The target is a thioredoxin-like fold domain-containing protein from Chloroflexota.

Target sequence: MEVQVLGPSCANCLKLEMLVMETLTELGLRDARVGKITTPREMEHLMAGDPPGLLINGQLVWSGGKELPAKVQIAEWIRETTATPV

Starting minibinder: SDEEFEAAMAAERNPIMARGARSFVKSIREFAKNNPDDREEARELVRLMEEMLKKNLSPRSIRLLRRQFKKILD

The predicted pose of the binder on its target:
Amino acid sequence: MEVQVLGPSCANCLKLEMLVMETLTELGLRDARVGKITTPREMEHLMAGDPPGLLINGQLVWSGGKELPAKVQIAEWIRETTATPV
Amino acid sequence: SDEEFEAAMAAERNPIMARGARSFVKSIREFAKNNPDDREEARELVRLMEEMLKKNLSPRSIRLLRRQFKKILD
């Protein structure tokens, strides 16, 4: 699985990356990859709001600039994205 | 050196934190480049990152990581 933070190298983007790393570690997802997307072209294409954005396995699950999501919310999105829909 | 840092990260038992540490070095480099007048904020971010990573990486890896951050924030 791959979790990517979209945004320029700003304080909130870096803090979101820390939250993601902590969440993945707590969930025991040893093979998960944490990446960043900072290219303006890709951000424009992928993001629906203000940076930072959060992609899980290529799906934009959150974007916003007001408050960062809690670790419990990030964990819930990870579970939802990896769950078998059927 | 950059090679020593990369080798230390490859040797770490927690691959999430090791890859995250490499990402943080890149991120701080970009932050400092884009915000040259915000050195105090950059140092605070580094402090937070180091505190989190200290719990998860070896002391040698933390020493090498600090060296990377210092080169950026000179």

All structures and binding outcomes here are predicted, not measured.

## Design 1

Assume the binder receives methionine in place of Ser23 and aspartate in place of Lys26. Is binding predicted to drop?

Prediction: No, it rises sharply, and this becomes the baseline. Ser23 hydrogen-bonds to target Glu17, whereas methionine lies against target Glu17, Met21, Val34, Gly35 and Lys36. Lys26 has no steady partner, but aspartate forms a salt bridge with target Lys36. Broader packing and complementary charge may both contribute.

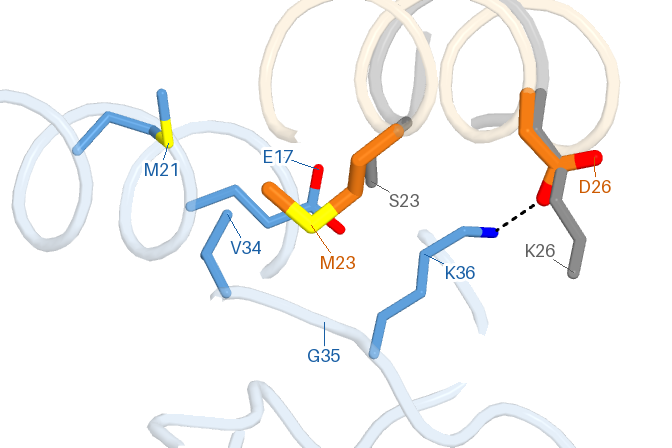
Met23 and Asp26 near target Glu17, Met21 and Lys36, with old side chains gray, new ones orange and target residues blue. Only one of the repeated predictions is pictured each time, with dashes for its possible hydrogen bonds; the description keeps to bonds found in a majority of the models.

## Design 2

Would isoleucine in place of Met17 and alanine in place of Ser27 tighten or loosen the grip?

Prediction: Loosen it greatly, so the baseline stays. Isoleucine keeps methionine's contact with target Met21 but misses Thr25. Alanine lacks the hydroxyl that bonds to target Glu17, and the binder's Asp26 loses its salt bridge.

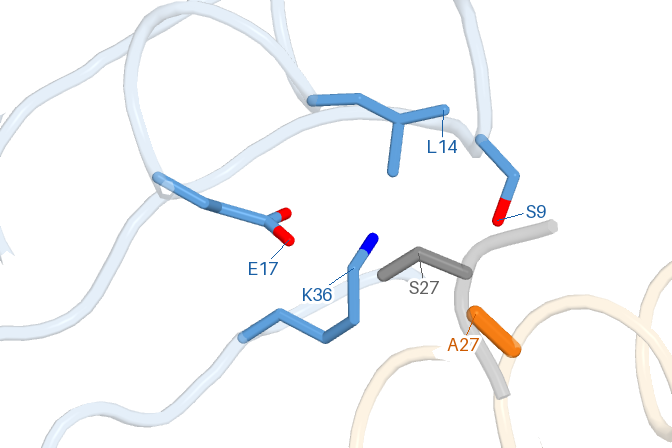
Alanine in place of Ser27, with target Leu14, Glu17 and Lys36.

## Design 3

Would valine in place of Ile16 and glycine in place of Ala18 hurt how this binder sticks?

Prediction: No, they should help, and both carry forward. The smaller valine keeps target Met21, Leu24 and Arg30 but leaves Leu29, while binder position 18 still has no steady contact. The binder's Asn14 gains a hydrogen bond to target Thr25, perhaps reflecting better seating of its loop.

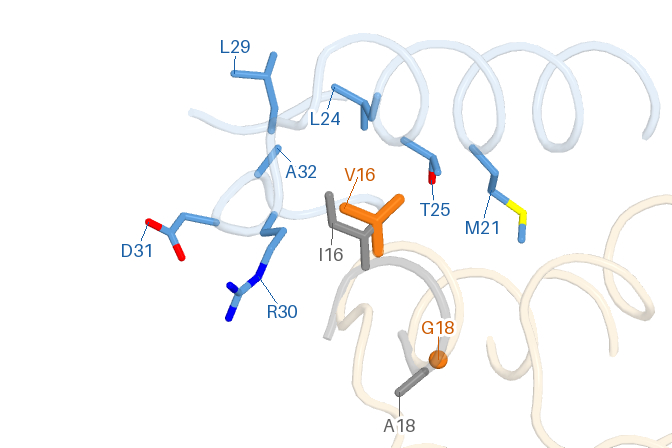
The Val16 and Gly18 replacements, with target Met21, Leu24 and Arg30.

## Design 4

Is glutamine in place of Arg19, with leucine in place of Met52, a gain-of-affinity change?

Prediction: No, affinity is about level, and neither is kept. Arginine grazes target Val34, while glutamine packs there and bonds to its backbone. Leucine holds target Met18 and Glu22 but loses Met21. These shifts may cancel, or matter little.

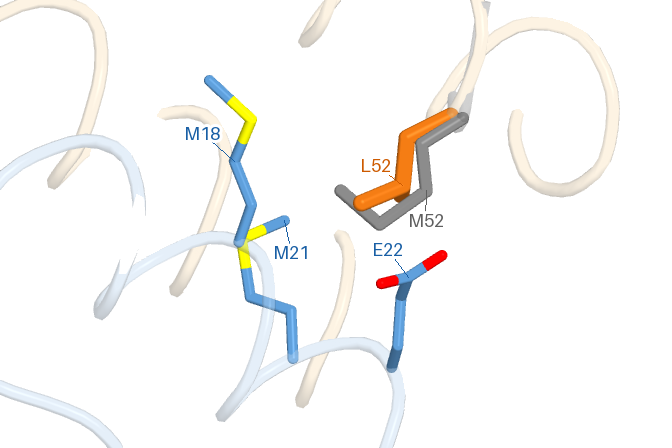
Leucine in place of Met52, with target Met18, Met21 and Glu22.

## Design 5

Assume leucine in place of Met52 comes with arginine in place of Lys55. Is binding predicted to drop?

Prediction: No, it stays roughly level, and the baseline stands. This time leucine retains all of methionine's partners, and neither residue at binder position 55 steadily touches the target. Position 52 seems to accept either hydrophobic side chain.

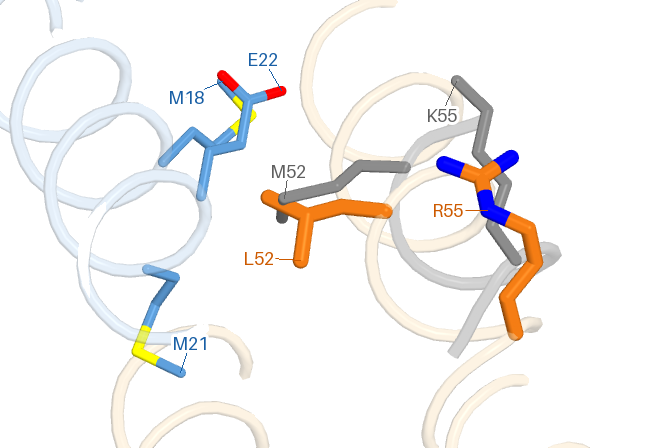
The Leu52 and Arg55 replacements, with target Met18, Met21 and Glu22.

## Design 6

Would lysine in place of Met17 and leucine in place of Phe31 tighten or loosen the grip?

Prediction: Loosen it greatly, so both are dropped. Lysine keeps target Thr25 but loses Met21, a plausible mismatch between a charged side chain and a greasy one. Phenylalanine covers target Cys10 and Ala11, while leucine reaches only Cys10.

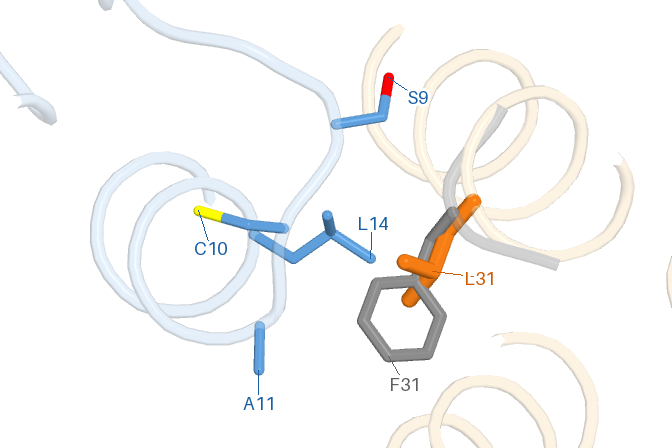
Leucine in place of Phe31, with target Cys10 and Ala11.

## Design 7

Would lysine in place of Arg19 and tryptophan in place of Phe24 hurt binding?

Prediction: Yes, badly, and the baseline stays. Lysine, like arginine, only brushes target Val34. Phenylalanine sits on target Leu14 and Met18; tryptophan leaves Leu14 and adds Glu17 and Met21. The binder's Asp26 loses its salt bridge, suggesting that the larger ring shifts the helix.

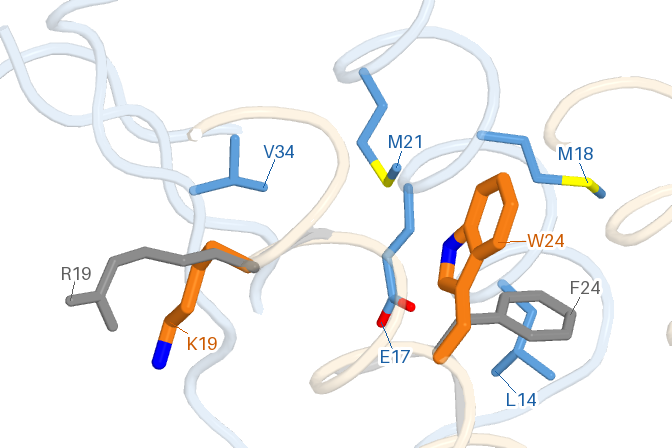
The Trp24 and Lys19 replacements, with target Glu17, Met18 and Val34.

## Design 8

Is leucine in place of Phe24, with alanine in place of Ser27, a gain-of-affinity change?

Prediction: No, it reduces affinity, and neither is kept. Leucine trades target Leu14 for Met21. Alanine still touches target Leu14 but cannot make serine's hydrogen bonds to Glu17 and Lys36. Either replacement could be responsible.

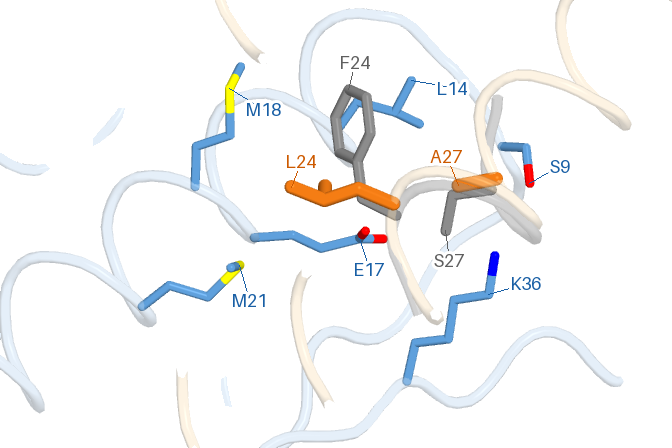
The Leu24 and Ala27 replacements, with target Leu14, Glu17 and Lys36.

## Design 9

Assume tyrosine goes in place of Arg19 and leucine in place of Phe31. Is binding predicted to drop?

Prediction: Yes, steeply, so the baseline holds. Tyrosine meets target Val34 more fully than arginine does, but leucine abandons target Cys10 and Ala11 for Ser9. Leucine here has now accompanied two large losses, which suggests the ring matters without isolating it.

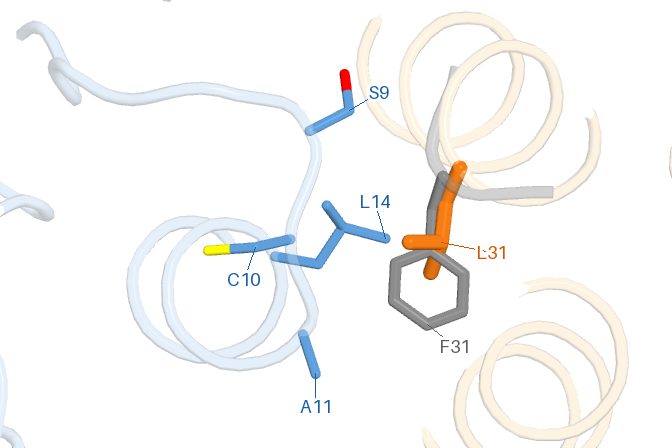
Leucine in place of Phe31, with target Ser9, Cys10 and Ala11.

## Design 10

Would asparagine in place of Ser27 and histidine in place of Leu45 tighten or loosen the grip?

Prediction: Loosen it greatly, and both are discarded. Asparagine, though polar, loses serine's hydrogen bonds to target Glu17 and Lys36. Leucine rests on target Ala11, Leu14 and Lys15, while the more polar histidine meets Ser9 and Leu14, probably a poorer fit.

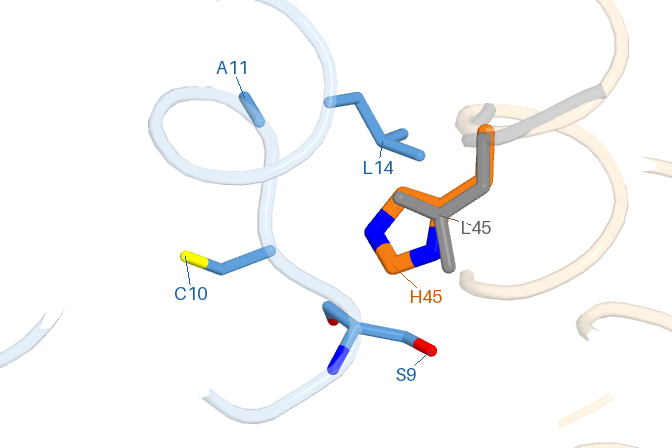
Histidine in place of Leu45, the old binder overlaid on the new pose, with target Ser9 and Leu14.

## Design 11

Would phenylalanine in place of Arg19 and serine in place of Asn34 hurt how the binder sticks?

Prediction: Yes, severely, so neither is kept. Phenylalanine firms up arginine's faint contact with target Val34, serine gives up a glancing one with target Pro8, and the binder's Leu45 leaves target Leu14. These modest changes hardly explain the loss.

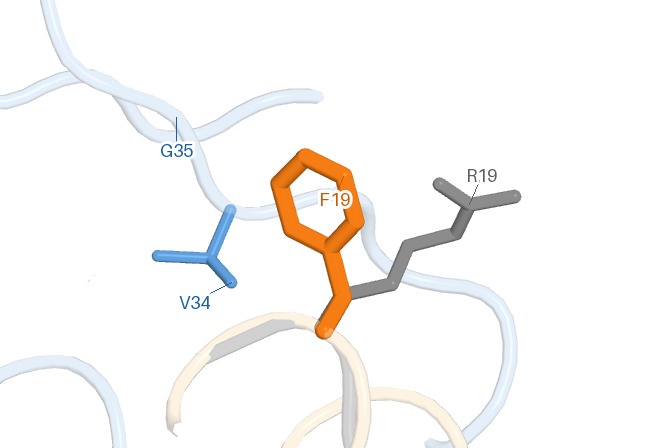
Phenylalanine in place of Arg19, with target Val34 and Gly35.

## Design 12

Is alanine in place of Met49, with phenylalanine in place of Leu53, a gain-of-affinity change?

Prediction: Yes, affinity improves, giving a new baseline. Alanine largely surrenders methionine's packing against target Met18 and Met21, while phenylalanine settles onto that Met21, which leucine only skims. The smaller side chain may make room for the ring one helical turn away.

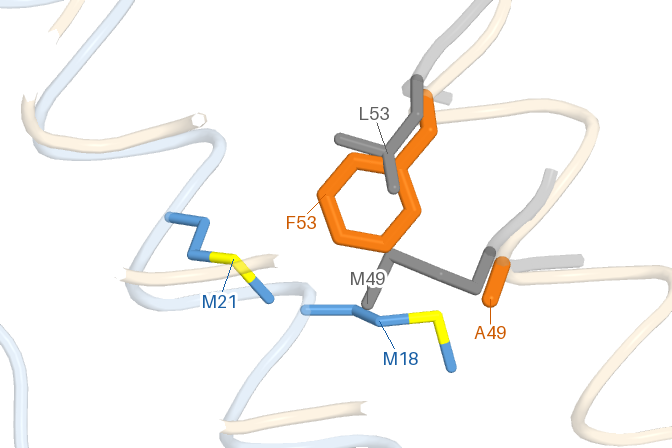
The Ala49 and Phe53 replacements, with target Met18 and Met21.

## Design 13

Assume alanine goes in place of Arg13 and arginine in place of Gly20. Is binding predicted to drop?

Prediction: Yes, sharply, and the baseline stays. Alanine removes a like charge near target Arg30, and the new arginine bonds to target Thr25 and the backbone of Leu29 and Ala32. Yet the binder's Asn14 loses target Thr25, and its Val16 loses target Met21 and Leu24. Bulk where glycine sat may displace these neighbours.

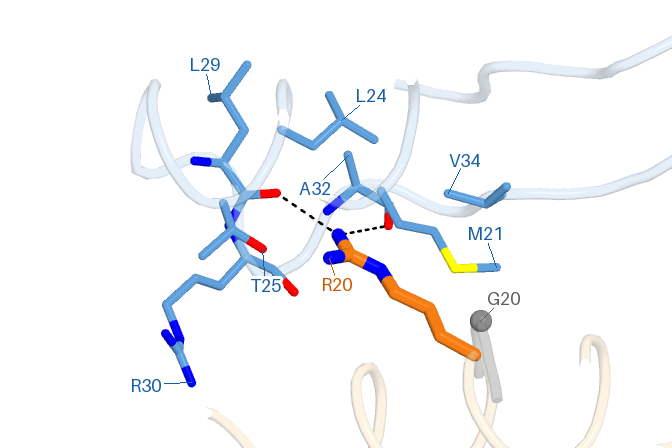
Arginine in place of Gly20, with target Met21, Thr25, Leu29 and Ala32.

## Design 14

Would serine in place of Arg13 and alanine in place of Val46 tighten or loosen the grip?

Prediction: Loosen it greatly, so both are dropped. Serine exchanges the like charge near target Arg30 for a backbone hydrogen bond, though the binder's Val16 loses target Met21. Binder position 46 has no steady target contact either way. The contacts leave so large a loss unexplained.

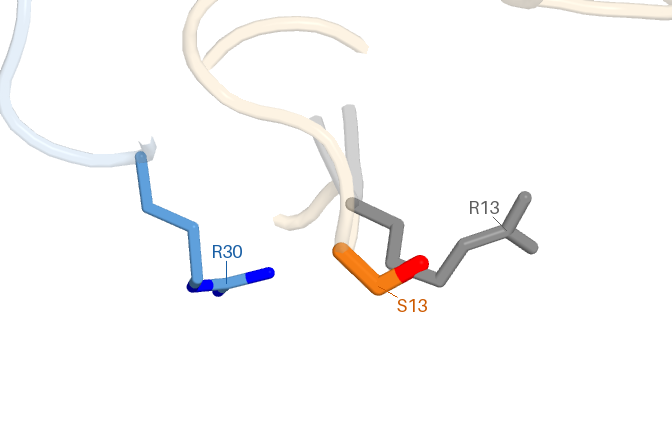
Serine in place of Arg13, with target Arg30.

## Design 15

Would glutamine in place of Arg19 and arginine in place of Lys55 hurt binding?

Prediction: No, likely no real effect, and the baseline stands. Glutamine swaps packing against target Val34 for a bond to its backbone, and previously unengaged position 55 forms a salt bridge with target Glu22. Such polar contacts may barely repay the cost of shedding water.

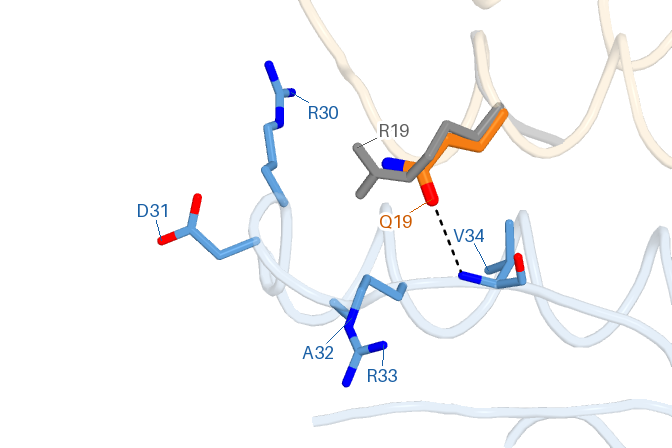
Glutamine in place of Arg19, with target Val34.

## Design 16

Is tyrosine in place of Phe31, with methionine in place of Leu48, a gain-of-affinity change?

Prediction: No, affinity is essentially unchanged, and neither is kept. Tyrosine preserves the ring's contacts with target Cys10 and Ala11. Methionine keeps target Met18 and adds Lys15. Both replacements appear conservative.

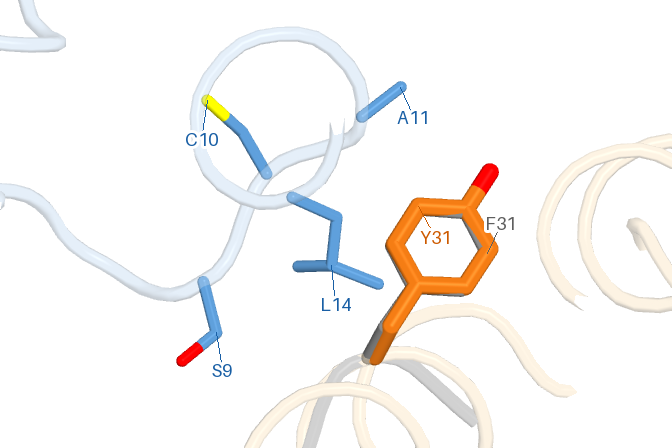
Tyrosine in place of Phe31, with target Cys10 and Ala11.

## What the target wants

Design 12 is the best overall and is predicted to bind far better than the start. It carries Val16, Gly18, Met23, Asp26, Ala49 and Phe53.

Final sequence: SDEEFEAAMAAERNPVMGRGARMFVDSIREFAKNNPDDREEARELVRLAEEMFKKNLSPRSIRLLRRQFKKILD

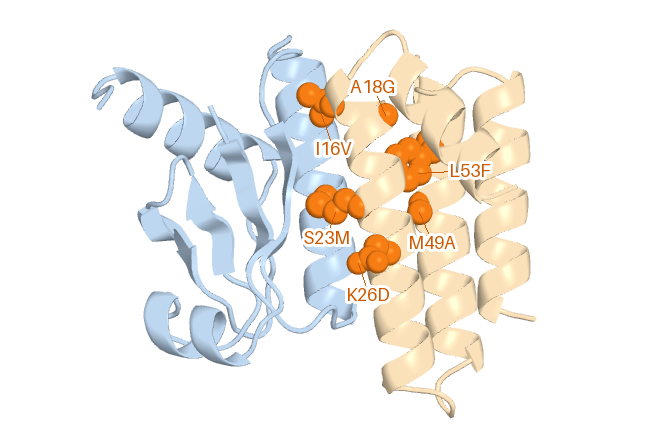
The final complex, with the target pale blue, the binder pale orange and side chains changed from the start as orange spheres.

Because replacements come in pairs, individual preferences are inferences. The predictions favor hydrophobic binder residues at 16, 17, 24, 28, 45, 48, 52 and 53 along the target helix bearing Leu14, Met18 and Met21, with a small residue at 49 accompanying Phe53. They also favor an aromatic ring at 31 over target Cys10 and Ala11. Around target Glu17 and Lys36, they favor methionine at 23, a negative charge at 26 and serine's small hydroxyl at 27.

Glutamine at 19 and leucine at 52 appear tolerated. The predictions disfavor designs that replace the binder's Arg13, Met17, Phe24 or Ser27, or that put an aromatic residue at 19, arginine at 20, leucine at 31 or histidine at 45.